The starting design is a nanobody modelled against Atp23, a mitochondrial inner membrane protease from Schizosaccharomyces pombe. Every structure and outcome here comes from computation, not experiment.

Target: MSEDPQSWSKERKNCERVKRALMSQSPVIIFLKTALDRLNCNIEAKDISCQPCDAQSTGGYIPGKGIVLCENRLYTKKMAENTIAHEMIHMFDDHRFEVDWNNLRHQACSEIRASSMSGECRWTKELRFGNIKTFRKHHQECVKRRATISVQGNPNCKSKEQAEAIVEEVFNSCFNDFRPFEKIY

Starting nanobody: EVQLVESGGGLVQPGRSLTLSCAASGFTISNSWSGWYRQAPGKQRELVAAIERDSTDYADSVKGRFTISRDNAKNSIYLQMNSLRPEDTALYYCAAFSLKTLFFYWGQGTQVTVSS

Residues are numbered sequentially along each chain, without an antibody scheme. CDR3 makes most of the contacts: Phe97 lies on target Gly60, Ile62 and Val68, Leu99 pairs its backbone with target Asp54, and Leu102 sits against target Cys53 and Cys70. Phe103 and Tyr105 reach a second target patch, from Ser150 to Pro155. CDR1 lays Trp33 on target Ile62 and Lys65, CDR2 hydrogen-bonds to target Gln51, and framework Tyr37 and Trp106 meet target Pro63. This design is the first reference, the running best on which each variant is built.

## Variant 1: position 104

Phe104Met scores far above the start and becomes the reference. Both side chains rest on target Ile62 and Pro63. Elsewhere, binder Leu47 gains contact with target Gly64, and the binder's Gly107 backbone bonds to target Asn102. Binder Arg53 loses its bond to target Gln51 but also escapes the like charge of target Arg12. The gain may owe more to this resettling than to methionine itself.

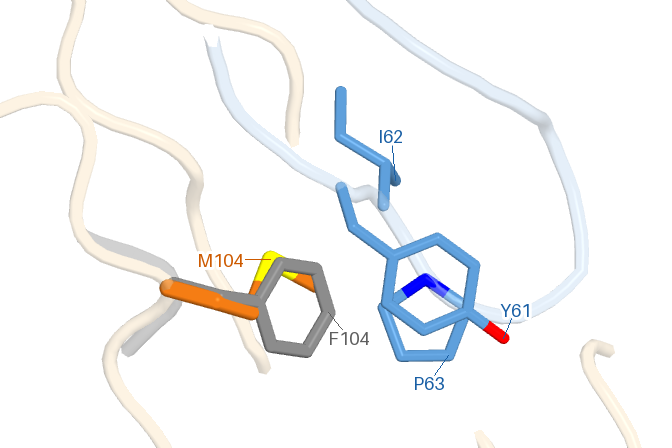
Phe104Met beside target Tyr61, Ile62 and Pro63, with the old side chain gray, the new one orange and target residues blue. Here and below, any dashes link polar atoms that lie close in one sampled model; the text goes by what most predictions agree on, which may be fewer bonds.

## Variant 2: position 53

Arg53Ser ranks about level with the reference and is not kept. This CDR2 arginine no longer has a stable partner on the target, and serine finds none either.

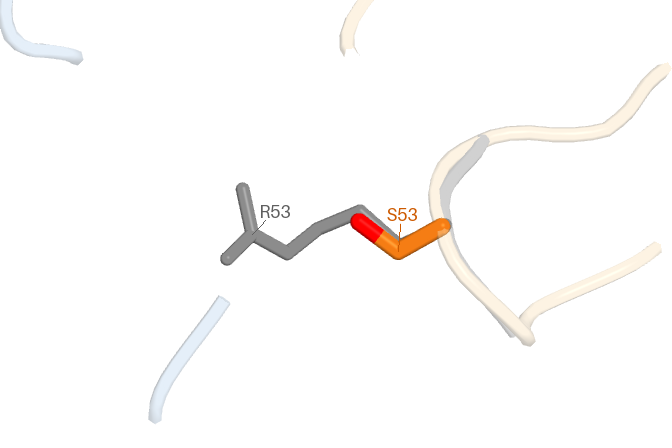
Arg53Ser, with no target residue near enough to draw.

## Variant 3: position 103

With Phe103Asn the score is essentially unchanged, so phenylalanine stays. The ring's packing against target Gln107, Gly153 and Asn154 gives way to a hydrogen bond with the Gly153 backbone, while binder Val2 reaches target Pro155. A polar contact can apparently stand in for aromatic packing here.

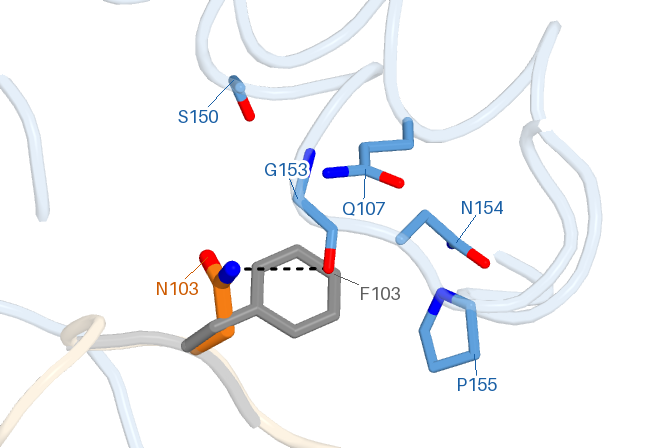
Phe103Asn among target Gln107, Ser150, Gly153, Asn154 and Pro155.

## Variant 4: along CDR3

Leu99Val/Thr101Ile/Leu102Val/Met104Trp ranks far lower than the reference and is dropped. The nanobody can no longer be placed reliably, so there are no new contacts to read. Three of these positions packed against the target, while Thr101 only grazed it. Beta-branched valines might distort the loop, or tryptophan might crowd target Ile62 and Pro63, but the effects cannot be separated.

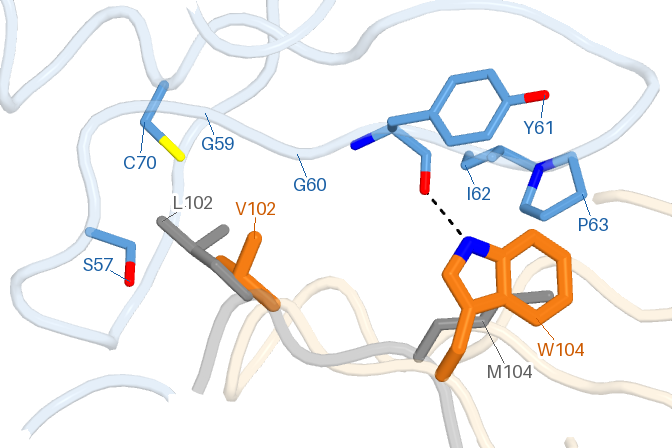
Leu102Val and Met104Trp with target Ser57, Gly59, Ile62, Pro63 and Cys70.

## Variant 5: CDR2

Glu52Asp/Arg53Ser scores on a par with the reference, which stands. Glu52 only brushed target Gln51 and Lys65, and neither new residue holds a contact. Some CDR3 packing shifts, but these CDR2 side chains seem to contribute little.

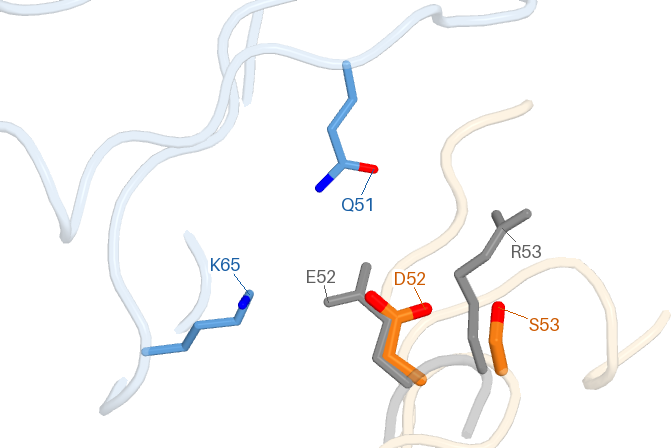
Glu52Asp/Arg53Ser near target Gln51 and Lys65.

## Variant 6: CDR2 and CDR3

Glu52His/Lys100Tyr/Leu102Phe/Tyr105Ile scores far below the reference and is discarded. No dependable binding mode emerges. Leu102 lay against target Cys53, Ala55, Ser57, Gly59 and Cys70, where a rigid ring may not fit. Disturbing Lys100 on target Asp54, or Tyr105 on target Pro155, could matter as much.

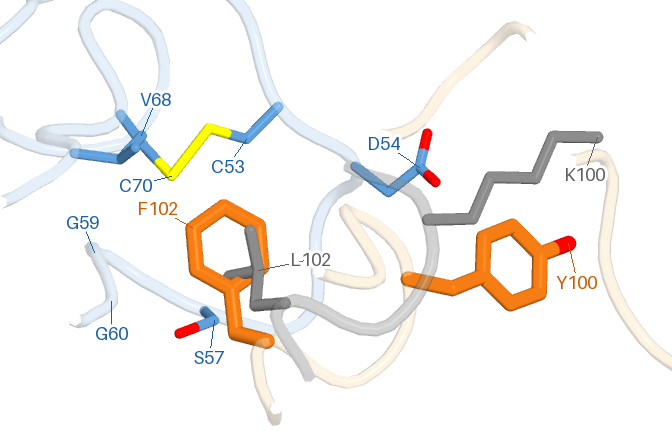
Leu102Phe and Lys100Tyr with target Cys53, Asp54, Ser57, Gly59 and Cys70.

## Variant 7: positions 99 and 103

Leu99Tyr/Phe103Arg ranks higher, and both replacements enter the reference. Tyrosine preserves the backbone bond to target Asp54 and the contact with Gln51, and extends to target Val68. Arginine stays against target Gly153 and donates a hydrogen bond to the target's Ser150 backbone, a natural role for a long, flexible donor. Binder Val2 also meets target Pro155. Either replacement could account for the gain.

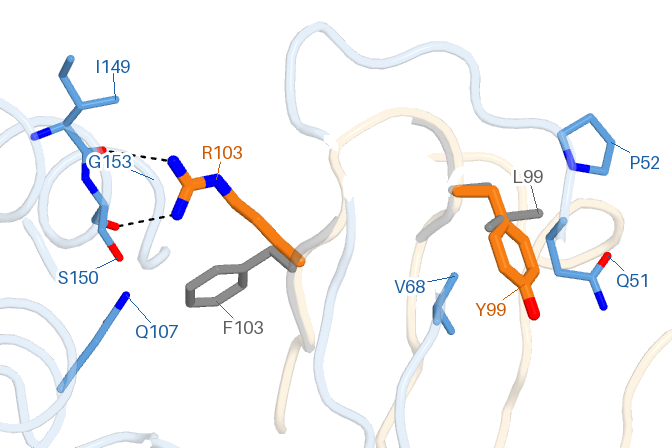
Leu99Tyr/Phe103Arg with target Gln51, Val68, Ser150 and Gly153.

## Variant 8: CDR1 and CDR3

Ile29Val/Ser34Met/Lys100Ser/Leu102Ala scores slightly above the reference, and all four replacements carry forward. Positions 29 and 34 have no lasting target contact before or after. Position 100 exchanges lysine's packing on target Asp54 for a main-chain hydrogen bond with target Ala55. Ala102 merely skims the patch that leucine covered. Smaller side chains may let the loop's backbone settle closer, offsetting the lost packing.

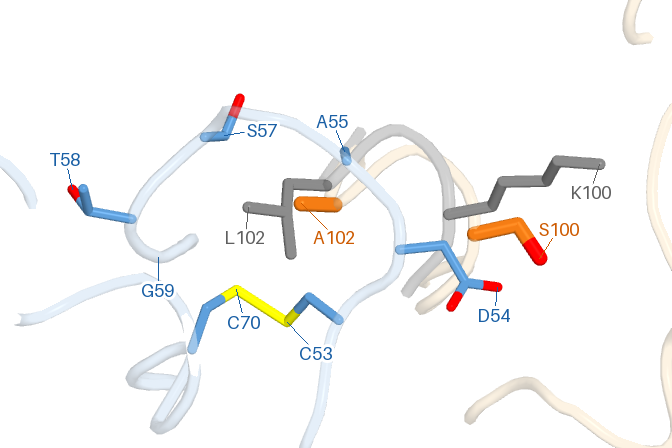
Leu102Ala and Lys100Ser with target Asp54, Ala55, Ser57, Gly59 and Cys70.

## Variant 9: all three loops

Asn31Thr/Arg53Asp/Tyr99Phe/Arg103Asn ranks lower, leaving the reference in place. Phe99 reproduces tyrosine's contacts, but Asn103 loses arginine's hydrogen bonds, which in this reference reach the backbones of target Ser150 and Gly153. Positions 31 and 53 give up glancing contacts with target Asp54 and Gln51. New links from binder Arg45 to target Asp100 and from binder Glu52 to target Gln51 do not compensate. No single replacement can be blamed.

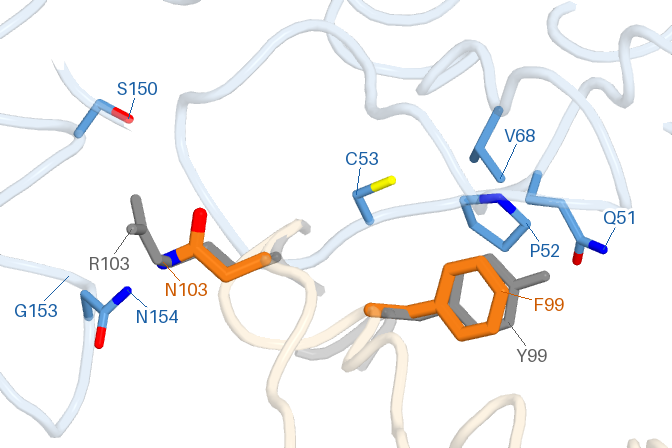
Tyr99Phe and Arg103Asn with target Gln51, Val68, Ser150, Gly153 and Asn154.

## Variant 10: position 53 and CDR3

Arg53Gly/Tyr99Phe/Ser100Asp/Arg103Asn scores about the same as the reference and is not adopted. Asp100 in the binder keeps the backbone bond to target Ala55, despite the nearby negative charge of target Asp54. Gly53 and Asn103 hold no contact, while small gains appear elsewhere, including a bond from binder Gln108 to target Asn156. Since variant 9 shares Tyr99Phe/Arg103Asn, its drop may involve Asn31Thr or Arg53Asp, or a cost that is offset here.

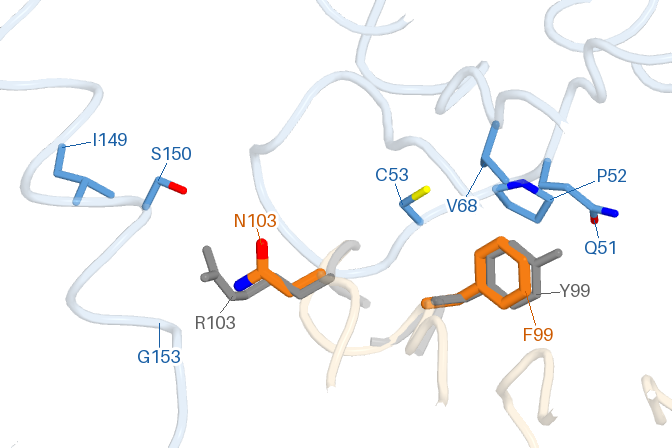
Tyr99Phe and Arg103Asn with target Gln51, Val68, Ile149, Ser150 and Gly153.

## Variant 11: position 102

Ala102Leu scores below the reference, so alanine stays. Leucine recovers its packing from target Cys53 to Cys70, but the backbone bond between binder Ser100 and target Ala55 disappears. This single replacement suggests that bulk at 102 props the loop away from the target, at a cost that the added packing does not repay.

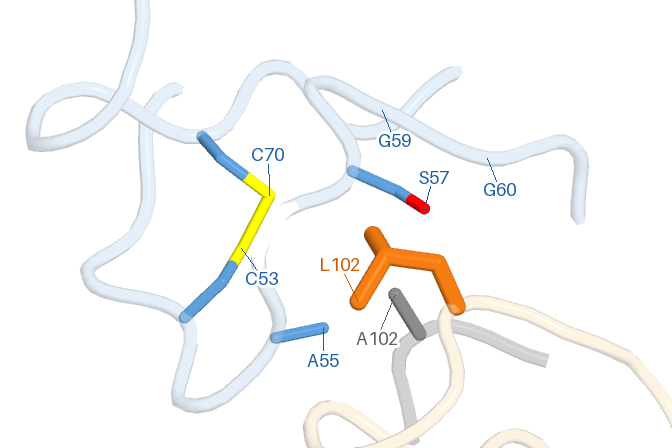
Ala102Leu against target Cys53, Ala55, Ser57, Gly59, Gly60 and Cys70.

## Variant 12: positions 33 and 97

Trp33Thr/Phe97Asn ranks far lower and is set aside. The nanobody's placement becomes uncertain. In the reference both rings lie on target Ile62, with Trp33 also covering target Lys65 and Phe97 covering target Gly60 and Val68. Small polar side chains probably cannot replace that broad hydrophobic cover.

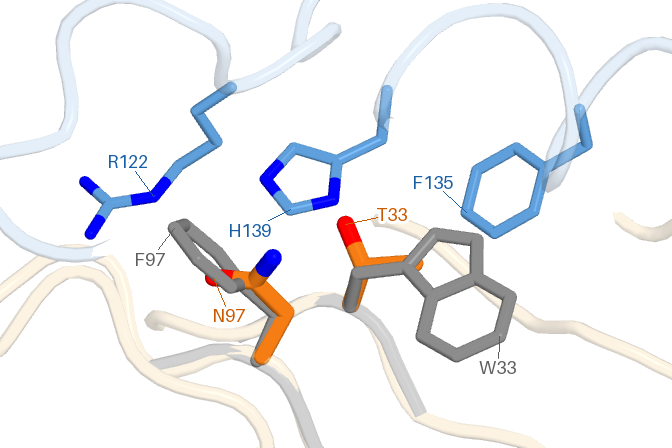
Phe97Asn and Trp33Thr near target Arg122, Phe135 and His139, with the old binder superimposed on the new pose.

## Variant 13: positions 100 and 104

Ser100His/Met104Ser scores slightly below the reference and is not kept. Histidine retains the backbone bond to target Ala55 and adds packing and a hydrogen bond with target Asp54. Ser104 bonds to the backbone of target Tyr61 but leaves Ile62 and Pro63. The lost nonpolar contact may just outweigh the new polar ones.

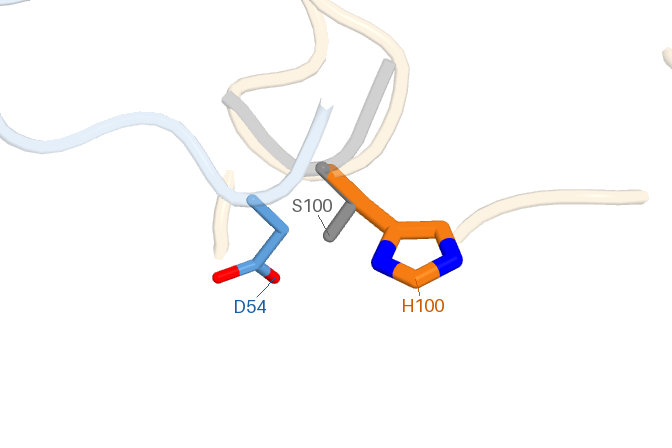
Ser100His beside target Asp54.

## Variant 14: position 97

Phe97Ala ranks far lower than the reference, which keeps its phenylalanine. Removing the ring from target Gly60, Ile62 and Val68 is enough to leave the complex without a reliable arrangement. Phe97 looks like an anchor, plausibly because glycine leaves room for a ring between the two aliphatic side chains. Its loss could also explain variant 12, leaving the importance of binder Trp33 unresolved.

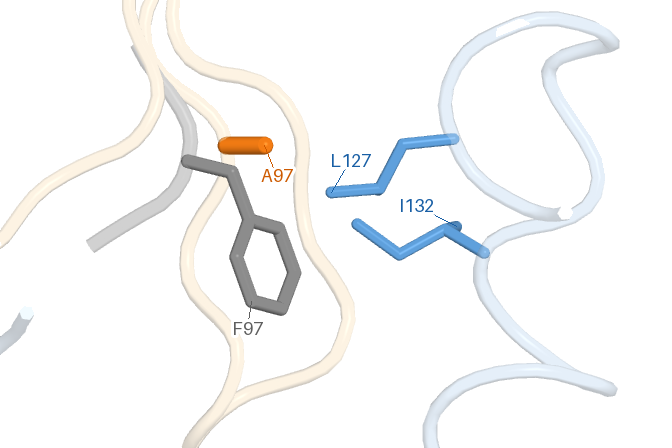
Phe97Ala near target Leu127 and Ile132, with the old binder superimposed on the new pose.

## Variant 15: within CDR3

For Ser98Thr/Tyr99Phe/Ser100Asp/Arg103Asn the ranking hardly moves, and the reference stands. Neither residue at 98 engages the target. Phe99 adds contact with target Cys53, and the backbone bonds to target Asp54 and Ala55 persist. Asn103 again has no partner, a loss perhaps balanced by new framework contacts, including a salt bridge from binder Arg45 to target Asp100.

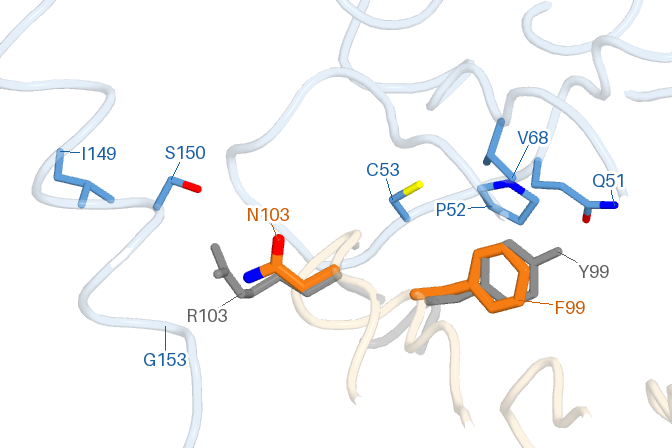
Tyr99Phe and Arg103Asn with target Gln51, Cys53, Val68, Ser150 and Gly153.

## Variant 16: position 104

Met104Phe scores level with the reference, so methionine remains. Either residue covers target Ile62 and Pro63. The binder's Leu47 and Gly107 contacts vanish, while its Gln44, Arg53 and Trp106 regain target Glu98, Gln51 and Asn102, respectively. The large advantage in variant 1 thus seems to depend on the surrounding sequence, and the local contacts do not explain it.

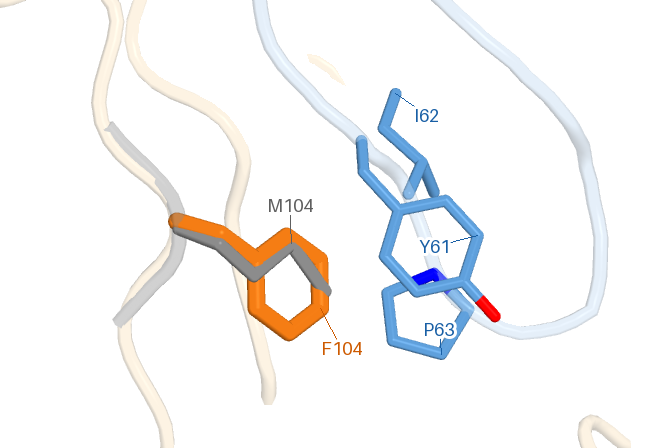
Met104Phe beside target Tyr61, Ile62 and Pro63.

## The best design and what the target wants

The best design is variant 8, which ranks far higher than the start and has a confidently predicted interface. It carries Ile29Val/Ser34Met/Leu99Tyr/Lys100Ser/Leu102Ala/Phe103Arg/Phe104Met.

Final nanobody: EVQLVESGGGLVQPGRSLTLSCAASGFTVSNSWMGWYRQAPGKQRELVAAIERDSTDYADSVKGRFTISRDNAKNSIYLQMNSLRPEDTALYYCAAFSYSTARMYWGQGTQVTVSS

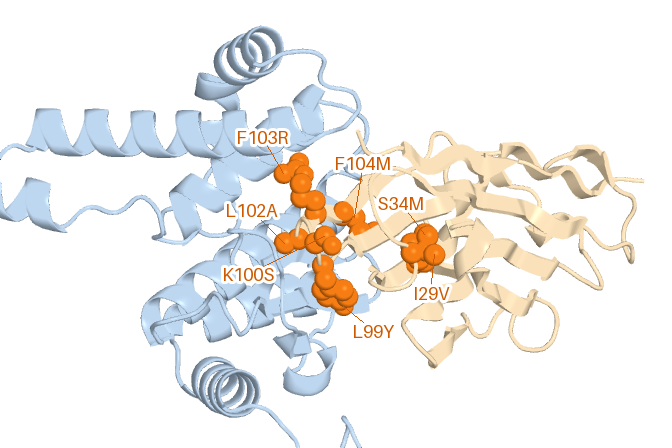
The final complex, with the target pale blue, the binder pale orange and side chains that differ from the start as orange spheres.

The predictions favor hydrophobic cover over target Gly60, Ile62, Pro63 and Val68. Binder Phe97 is the clearest requirement, accompanied by Trp33, Tyr37, Trp106 and either methionine or phenylalanine at 104. They also favor backbone pairing from binder positions 99 and 100 to target Asp54 and Ala55, with an aromatic ring at 99 and a small residue, alanine, at 102. Serine, aspartate and histidine all preserve the pairing at 100. Binder Arg103 suits the target backbone at Ser150 and Gly153, although some combinations do as well without it, and binder positions 52 and 53 appear fairly permissive.

Above all, the models argue against removing the ring at 97 or adding bulk at 102. Serine and tryptophan at 104 also deserve caution, though each was tried only alongside other replacements.